The target is an ASCH domain-containing protein from Bacillota. Its binding site spans helices, strands and loops, and mixes aromatic side chains with charged ones.

Target sequence: MKLWDAPFNSIKNGSKTIEMRLNDEKRSTIKVNDVIVFTNISTGDKIKTKVDNLYKYKTFEELYNNHDKISIGYKIDETASFEDMYNYYSKEDIDKYGVVGIEVRVI

Starting nanobody (VHH) sequence: QLQLVESGGGLVQPGGSLRLSCEASGFTIERLVMGWYRQAPGKQRELVAYIEKYGDTSYADSVKGRFTISRDNAKNTVYLQMNSLRPEDTAIYYCAKPGLSEDDEPYNYWGKGTPVTVSS

Predicted starting complex, target first:
Amino acid sequence: MKLWDAPFNSIKNGSKTIEMRLNDEKRSTIKVNDVIVFTNISTGDKIKTKVDNLYKYKTFEELYNNHDKISIGYKIDETASFEDMYNYYSKEDIDKYGVVGIEVRVI
Amino acid sequence: QLQLVESGGGLVQPGGSLRLSCEASGFTIERLVMGWYRQAPGKQRELVAYIEKYGDTSYADSVKGRFTISRDNAKNTVYLQMNSLRPEDTAIYYCAKPGLSEDDEPYNYWGKGTPVTVSS
């Protein structure tokens, strides 16, 4: 998976542990104990992670309500808003697929 | 409706300057990585510069020191200041917002592009 520098570094240092995606056909094949390799888009650096848990919800609002804002990638001084995910996904697709929090740990 | 509208391109002599603008509508740029890409004739589209949600910037080696990316969150607009332009900077310049990765390929939503020609 490719990530911009900020979310990449947050996973690398362990503050972000939950990657958020649609639970589309491709994400629905992810299993606990799978290895996900993240690549920093700007540097090409790679990190290996292990999937520790999968958390499935109907909406990002539910996901945000069940996970700490730091763990999903916000800084302590930011206001977390599930509406930020509408920049990446339509409401129609969210309603169609639902969402998944992929809990990862650097190995 | 998501829309990115680039402007400010044109014909300029070598050593000249242009300022490109990209106005976004249908979404807010403040919390996103925003970028400028370019495509010269016969070449693949390449990343020129990006600005991250916290304001950190990155540049292709070919433009470092000459180009500056910035944004104005109140105007929902991203800029590319291009100084000391060279003929090899001739390209169509595209503003892009990131989509989330699918199969490790980043999705980007693109504007229509603004052509820049650097020629004597």

All structures and binding effects described here are computed predictions, not measurements. Numbering is sequential along each chain, and residues belong to the binder unless assigned to the target.

At the start, Val33, Tyr50 and Pro98 gather around target Trp4, while Leu100 lies against target Tyr88 and Tyr89. Each round changes the reference, which is the best design so far, and is compared with it.

In round 1, predicted affinity after S101T stands about level with that of the reference. Ser101 in CDR3 only grazes target Lys2, Arg21 and Arg27, and threonine holds no steady contact, so the added methyl group appears to have little to act on. Serine stays.

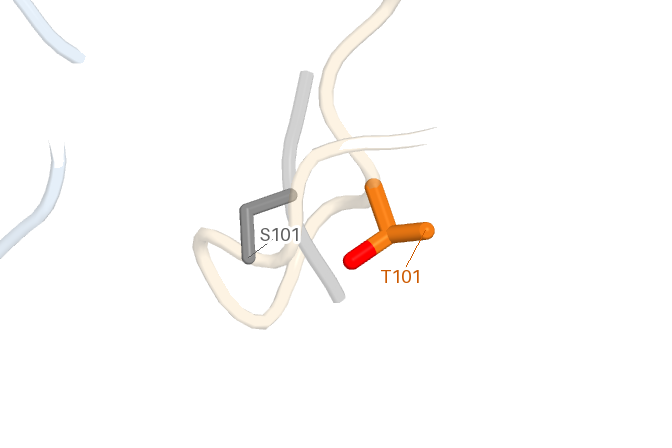
S101T, with the old binder laid onto the new pose, the old side chain gray and the new one orange; target residues, blue elsewhere, are too distant to draw. Only one of the repeated predictions is pictured each time, with dashes for its possible hydrogen bonds; the text follows the consensus of the predictions, so the two can differ.

With K97N installed in round 2, the nanobody is predicted to be an inferior binder. Lys97 in CDR3 hydrogen-bonds to the backbone of target Asn87. Asparagine may be too short to reach it, although the variant cannot be placed reliably enough to check this. Lysine is retained.

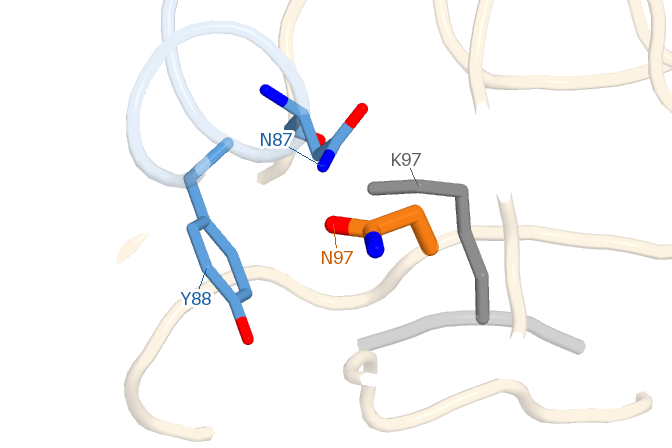
K97N beside target Asn87 and Tyr88.

Changed by Y50W in round 3, the nanobody is expected to bind far more strongly. Tyr50 in CDR2 rests against target Trp4 and Ser42 and hydrogen-bonds to the latter. Tryptophan keeps these contacts and also reaches target Ile41. Framework Leu47 and Glu52 now touch target Trp4, and Glu52 bonds to target Ser42, while Arg31 loses its salt bridge to target Glu78. The larger ring probably fills this patch more completely. The variant becomes the reference.

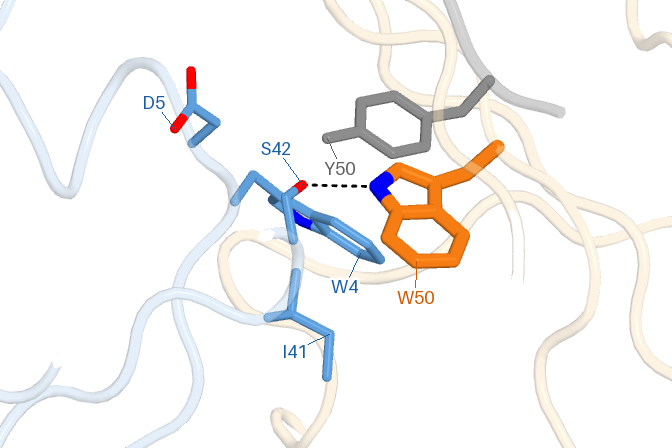
Y50W with target Trp4, Asp5, Ile41 and Ser42.

In round 4, the modelled interface after Y107L is plausibly less stable. Tyr107 in CDR3 contacts target Leu22, Asp24 and Tyr89, with a hydrogen bond to the aspartate. Leucine cannot form that bond and settles against target Tyr88 and Tyr89. Glu102 and Asp103 also lose their bonds to the backbone of target Lys2, suggesting a wider disturbance of the loop. The change is dropped.

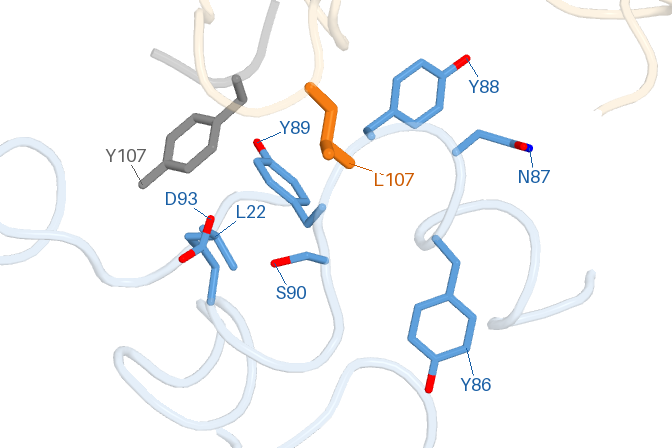
Y107L among target residues including Leu22, Tyr88 and Tyr89.

Predicted affinity after P98I, in round 5, falls far below that of the reference, which is retained. Both side chains at this CDR3 position touch target Trp4. The bond from Trp50 to target Ser42 and the salt bridge from Asp104 to target Arg21 disappear, while Glu102 exchanges target Trp4 for target Lys2. These mixed shifts do not clearly explain so large a loss.

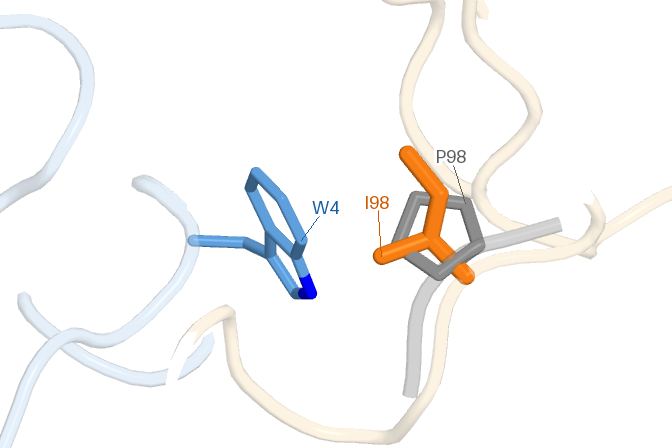
P98I next to target Trp4.

With G99P+D103F installed in round 6, the design is predicted to be a far inferior binder. In CDR3, Gly99 makes a backbone hydrogen bond to target Trp4, whereas proline, which has no amide hydrogen, merely brushes target Tyr88. Position 103 leaves target Met1 and Lys2 for target Asp24 and Arg27, and the pose shifts. Either change could be responsible, and neither is kept.

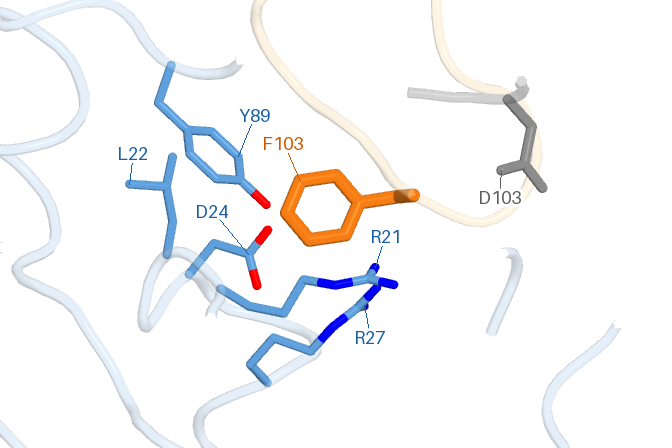
D103F with target Arg21, Leu22, Asp24, Arg27 and Tyr89, the old binder laid onto the new pose.

If changed by G99L+D104Y, as in round 7, the nanobody is expected to bind far less strongly. In the reference, Gly99 bonds to target Trp4, and Asp104 forms salt bridges with target Arg21 and Arg27 and a hydrogen bond with target Tyr89. The variant has no dependable pose, so crowding at 99 and the lost charge at 104 remain only possible causes. The pair is discarded.

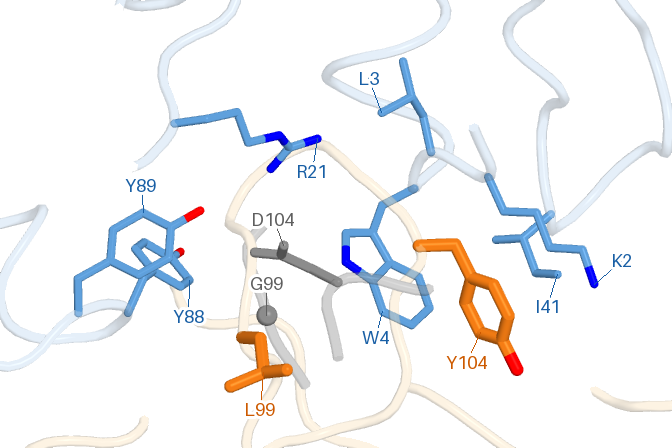
G99L+D104Y laid onto the earlier pose, near target residues including Trp4, Arg21 and Tyr89.

The modelled interface after D104Q alone, in round 8, is plausibly less stable. Neutral glutamine gives up both salt bridges and the bond to target Tyr89, bonding instead to the backbone of target Tyr88. A negative charge appears to suit the two target arginines better, and aspartate stays.

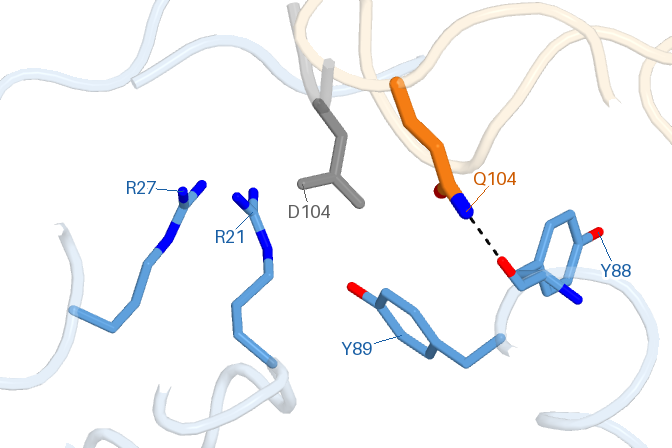
D104Q with target Arg21, Arg27, Tyr88 and Tyr89.

In round 9, computed affinity after L100A stands below that of the reference. Leu100 in CDR3 nestles among target Arg21, Met85, Tyr88 and Tyr89. Alanine touches target Tyr89 and makes a backbone bond to target Tyr88, but probably leaves much of the space empty. The pose shifts, separating Leu47 from target Trp4 and Trp50 from target Ile41. Leucine is retained.

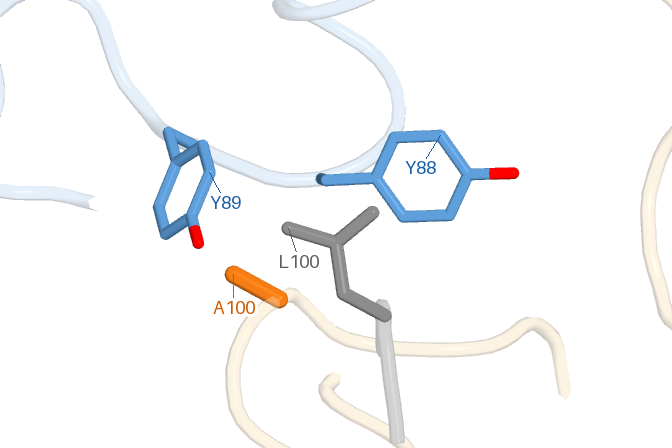
L100A with target Tyr88 and Tyr89, the old binder laid onto the new pose.

With Y54N in place, round 10 gives a poorer predicted binder. Tyr54 in CDR2 lies against target Ala6, Lys75 and Glu78 and hydrogen-bonds to the glutamate. Asparagine makes no lasting contact, presumably because it lacks the ring's reach and surface. The reference is unchanged.

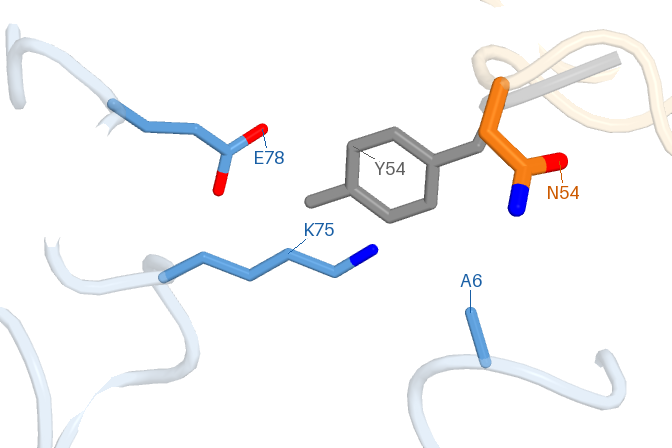
Y54N with target Ala6, Lys75 and Glu78.

Changed by G99A+Y107P in round 11, the nanobody is expected to bind less strongly. Ala99 preserves the backbone bond to target Trp4, but Pro107 keeps none of the tyrosine's contacts, and Leu100 withdraws from target Arg21 and Met85. Losing the tyrosine is a plausible cause, although the two changes are not separated here. Neither is carried forward.

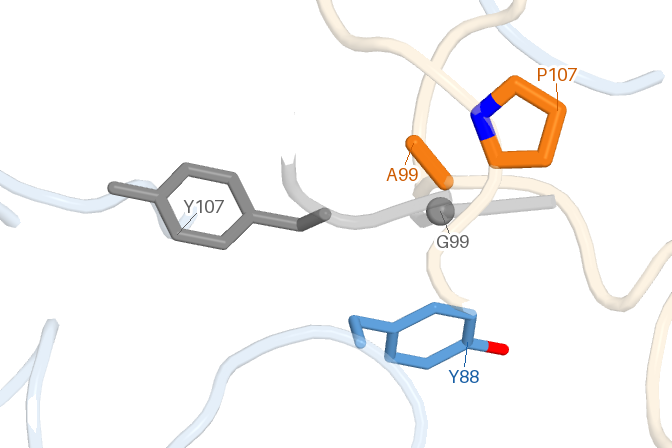
G99A+Y107P with target Tyr88, the old binder laid onto the new pose.

In round 12, the computed interface after Y107F is plausibly less stable. Without the hydroxyl, the bond to target Asp24 is gone, and the ring meets target Trp4 in a shifted pose. Leu47 loses target Trp4 and Trp50 loses target Ile41. The hydroxyl may help hold the loop against the target, and tyrosine stays.

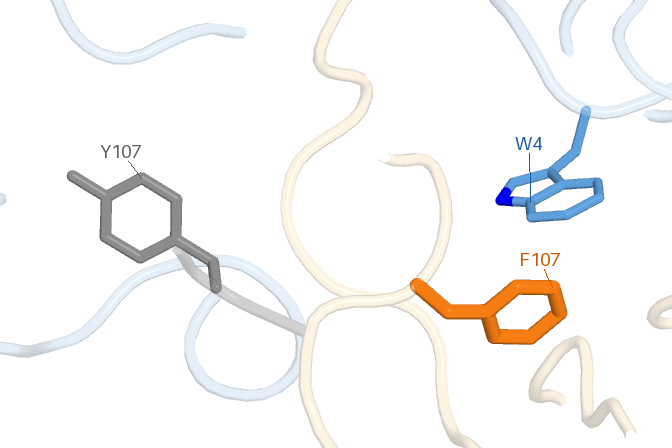
Y107F with target Trp4, the old binder laid onto the new pose.

Predicted affinity after G55D+P98L, in round 13, stands above that of the reference. Position 55 in CDR2 has no steady contact before or after, and Leu98 touches target Trp4 as proline does. Glu102 gains packing with target Lys2, Asp103 a backbone bond to target Lys26, and Asp104 packing with target Tyr89, while Glu52 loses its bond to target Ser42. Leucine branches farther from the backbone than isoleucine and may fit the loop more easily, but neither change is tested alone. Both join Y50W in the new reference.

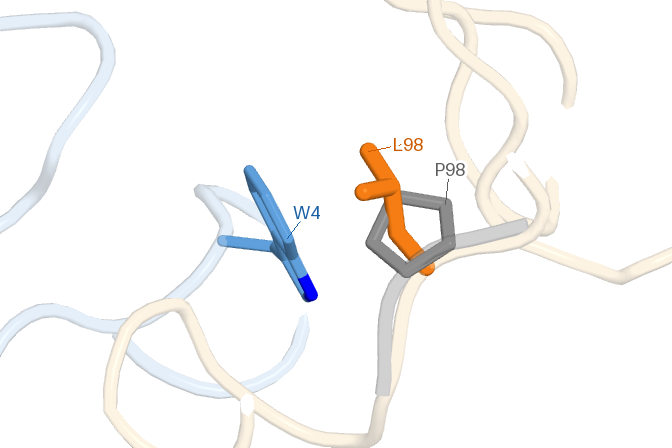
P98L next to target Trp4.

With G99R installed in round 14, the design is predicted to be a much poorer binder. Arginine leans on target Tyr88, but the backbone bond to target Trp4 is lost, and Leu47, Trp50 and Leu100 all give up some packing. The loop seems unable to accommodate a long side chain here. Glycine is retained.

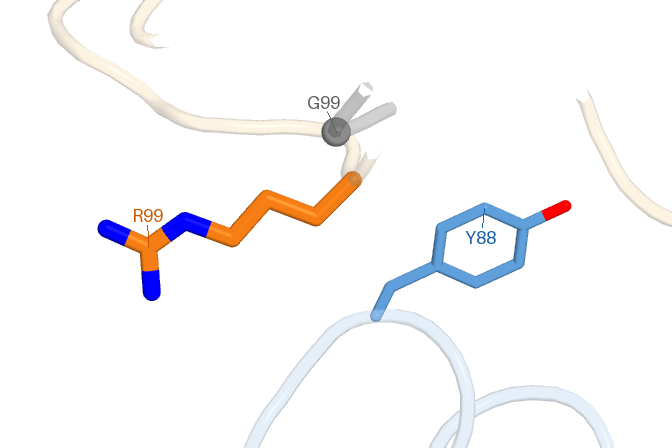
G99R next to target Tyr88.

If changed by L32Y, as in round 15, the nanobody is expected to bind far less strongly. Leu32 in CDR1 touches target Asn87. Tyrosine adds a hydrogen bond to that residue and reaches target Tyr88, but Tyr54 loses its packing against target Ala6 and Glu78. The larger ring may disturb CDR2, though the contacts do not account for the size of the loss. Leucine stays.

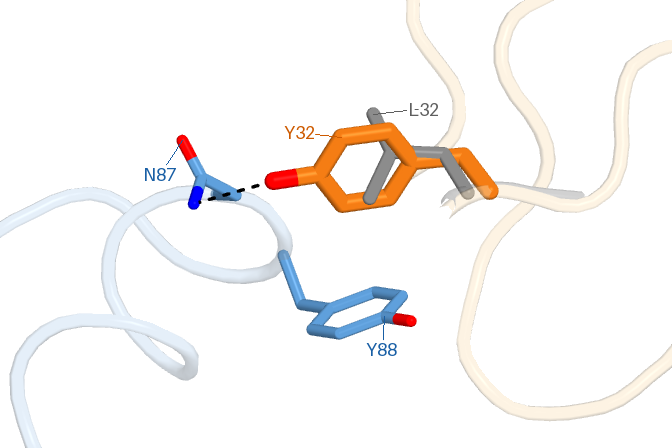
L32Y beside target Asn87 and Tyr88.

Round 16 applies Y107F to the current reference, and the modelled interface is again plausibly less stable. This time the ring stays against target Leu22 and Tyr89, which points more directly to the missing bond with target Asp24. Tyr54 also loses target Ala6, and Leu100 loses target Arg21. The change is dropped.

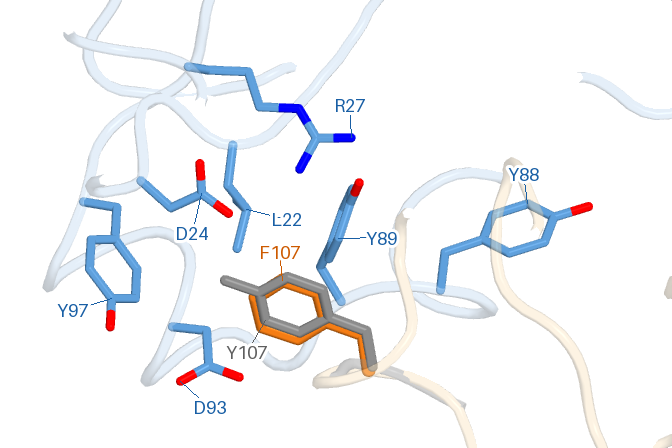
Y107F among target residues including Leu22, Asp24 and Tyr89.

In round 17, predicted affinity after G99W lies far below that of the reference. Tryptophan keeps the backbone bond to target Trp4 and rests against target Tyr88 and Tyr89, but Leu100 loses target Arg21, Met85 and Tyr89. The new ring apparently competes with its neighbor for the same surface. Glycine remains.

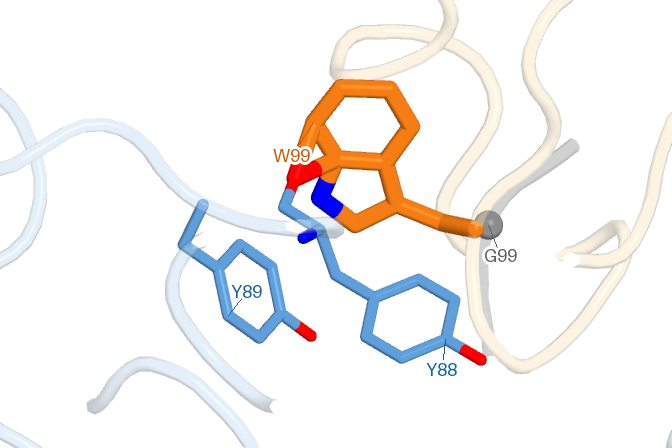
G99W beside target Tyr88 and Tyr89.

With E102Y installed in round 18, the design is predicted to be a superior binder. Both residues at this CDR3 position pair backbones with target Lys2 and touch target Lys2 and Ile41. Tyrosine gives up the salt bridge to that lysine but adds contact with target Trp4, while Tyr54 loses target Ala6. The added aromatic packing seems to outweigh the lost charge pair. This variant becomes the reference.

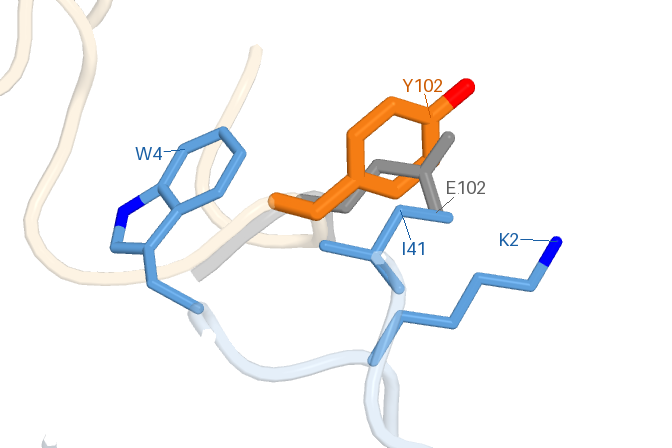
E102Y with target Lys2, Trp4 and Ile41.

Changed by L100Q in round 19, the nanobody is expected to bind less strongly. Glutamine keeps the backbone bond to target Trp4 and contact with target Tyr88, and adds hydrogen bonds to target Tyr89 and the backbone of target Met20. Asp103 also gains salt bridges to target Arg21 and Arg27. However, leucine's packing against target Met85 and Tyr89 is lost. Together with L100A, this suggests that the site prefers nonpolar bulk. Leucine is retained.

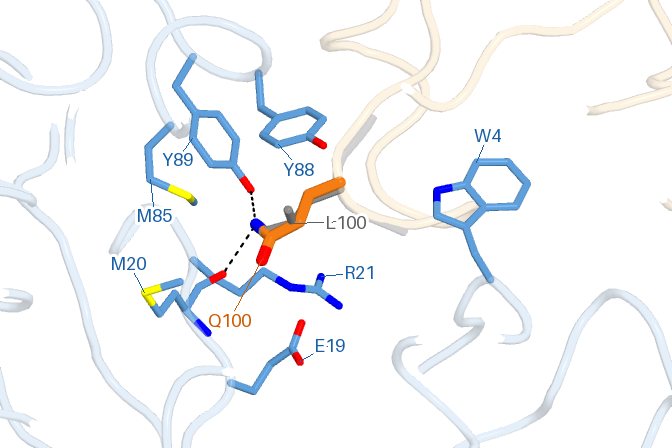
L100Q among target residues including Trp4, Met20, Met85, Tyr88 and Tyr89.

The best design overall is Y50W+G55D+P98L+E102Y. Its interface is modelled with confidence, and it is predicted to bind far better than the starting nanobody.

Final sequence: QLQLVESGGGLVQPGGSLRLSCEASGFTIERLVMGWYRQAPGKQRELVAWIEKYDDTSYADSVKGRFTISRDNAKNTVYLQMNSLRPEDTAIYYCAKLGLSYDDEPYNYWGKGTPVTVSS

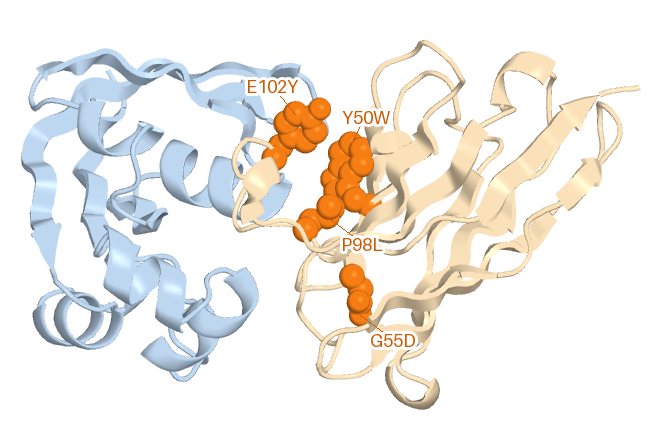
The final complex, with the target pale blue, the binder pale orange and the side chains that differ from the start as orange spheres.

The predictions favor a binder that surrounds target Trp4 with nonpolar and aromatic side chains, here Val33, Leu47, Trp50, Leu98 and Tyr102. The rings at 50 and 102, which also reach target Ile41, each help as single changes, whereas Leu98 is supported only together with Asp55. Alongside this cluster, the models prefer glycine at 99 and a leucine at 100 that lies against target Met85, Tyr88 and Tyr89.

The favored polar contacts need both reach and matching chemistry: Tyr54 to target Glu78, Tyr107 with its hydroxyl to target Asp24, acidic Asp104 to target Arg27, and Lys97 to the backbone of target Asn87. The predictions disfavor bulk at 99, isoleucine at 98, tyrosine at 32, a small or polar residue at 100, asparagine at 54 or 97, and loss of the charge at 104 or the hydroxyl at 107. They also show that added contacts do not guarantee a gain, particularly when a larger side chain costs other binder residues their packing.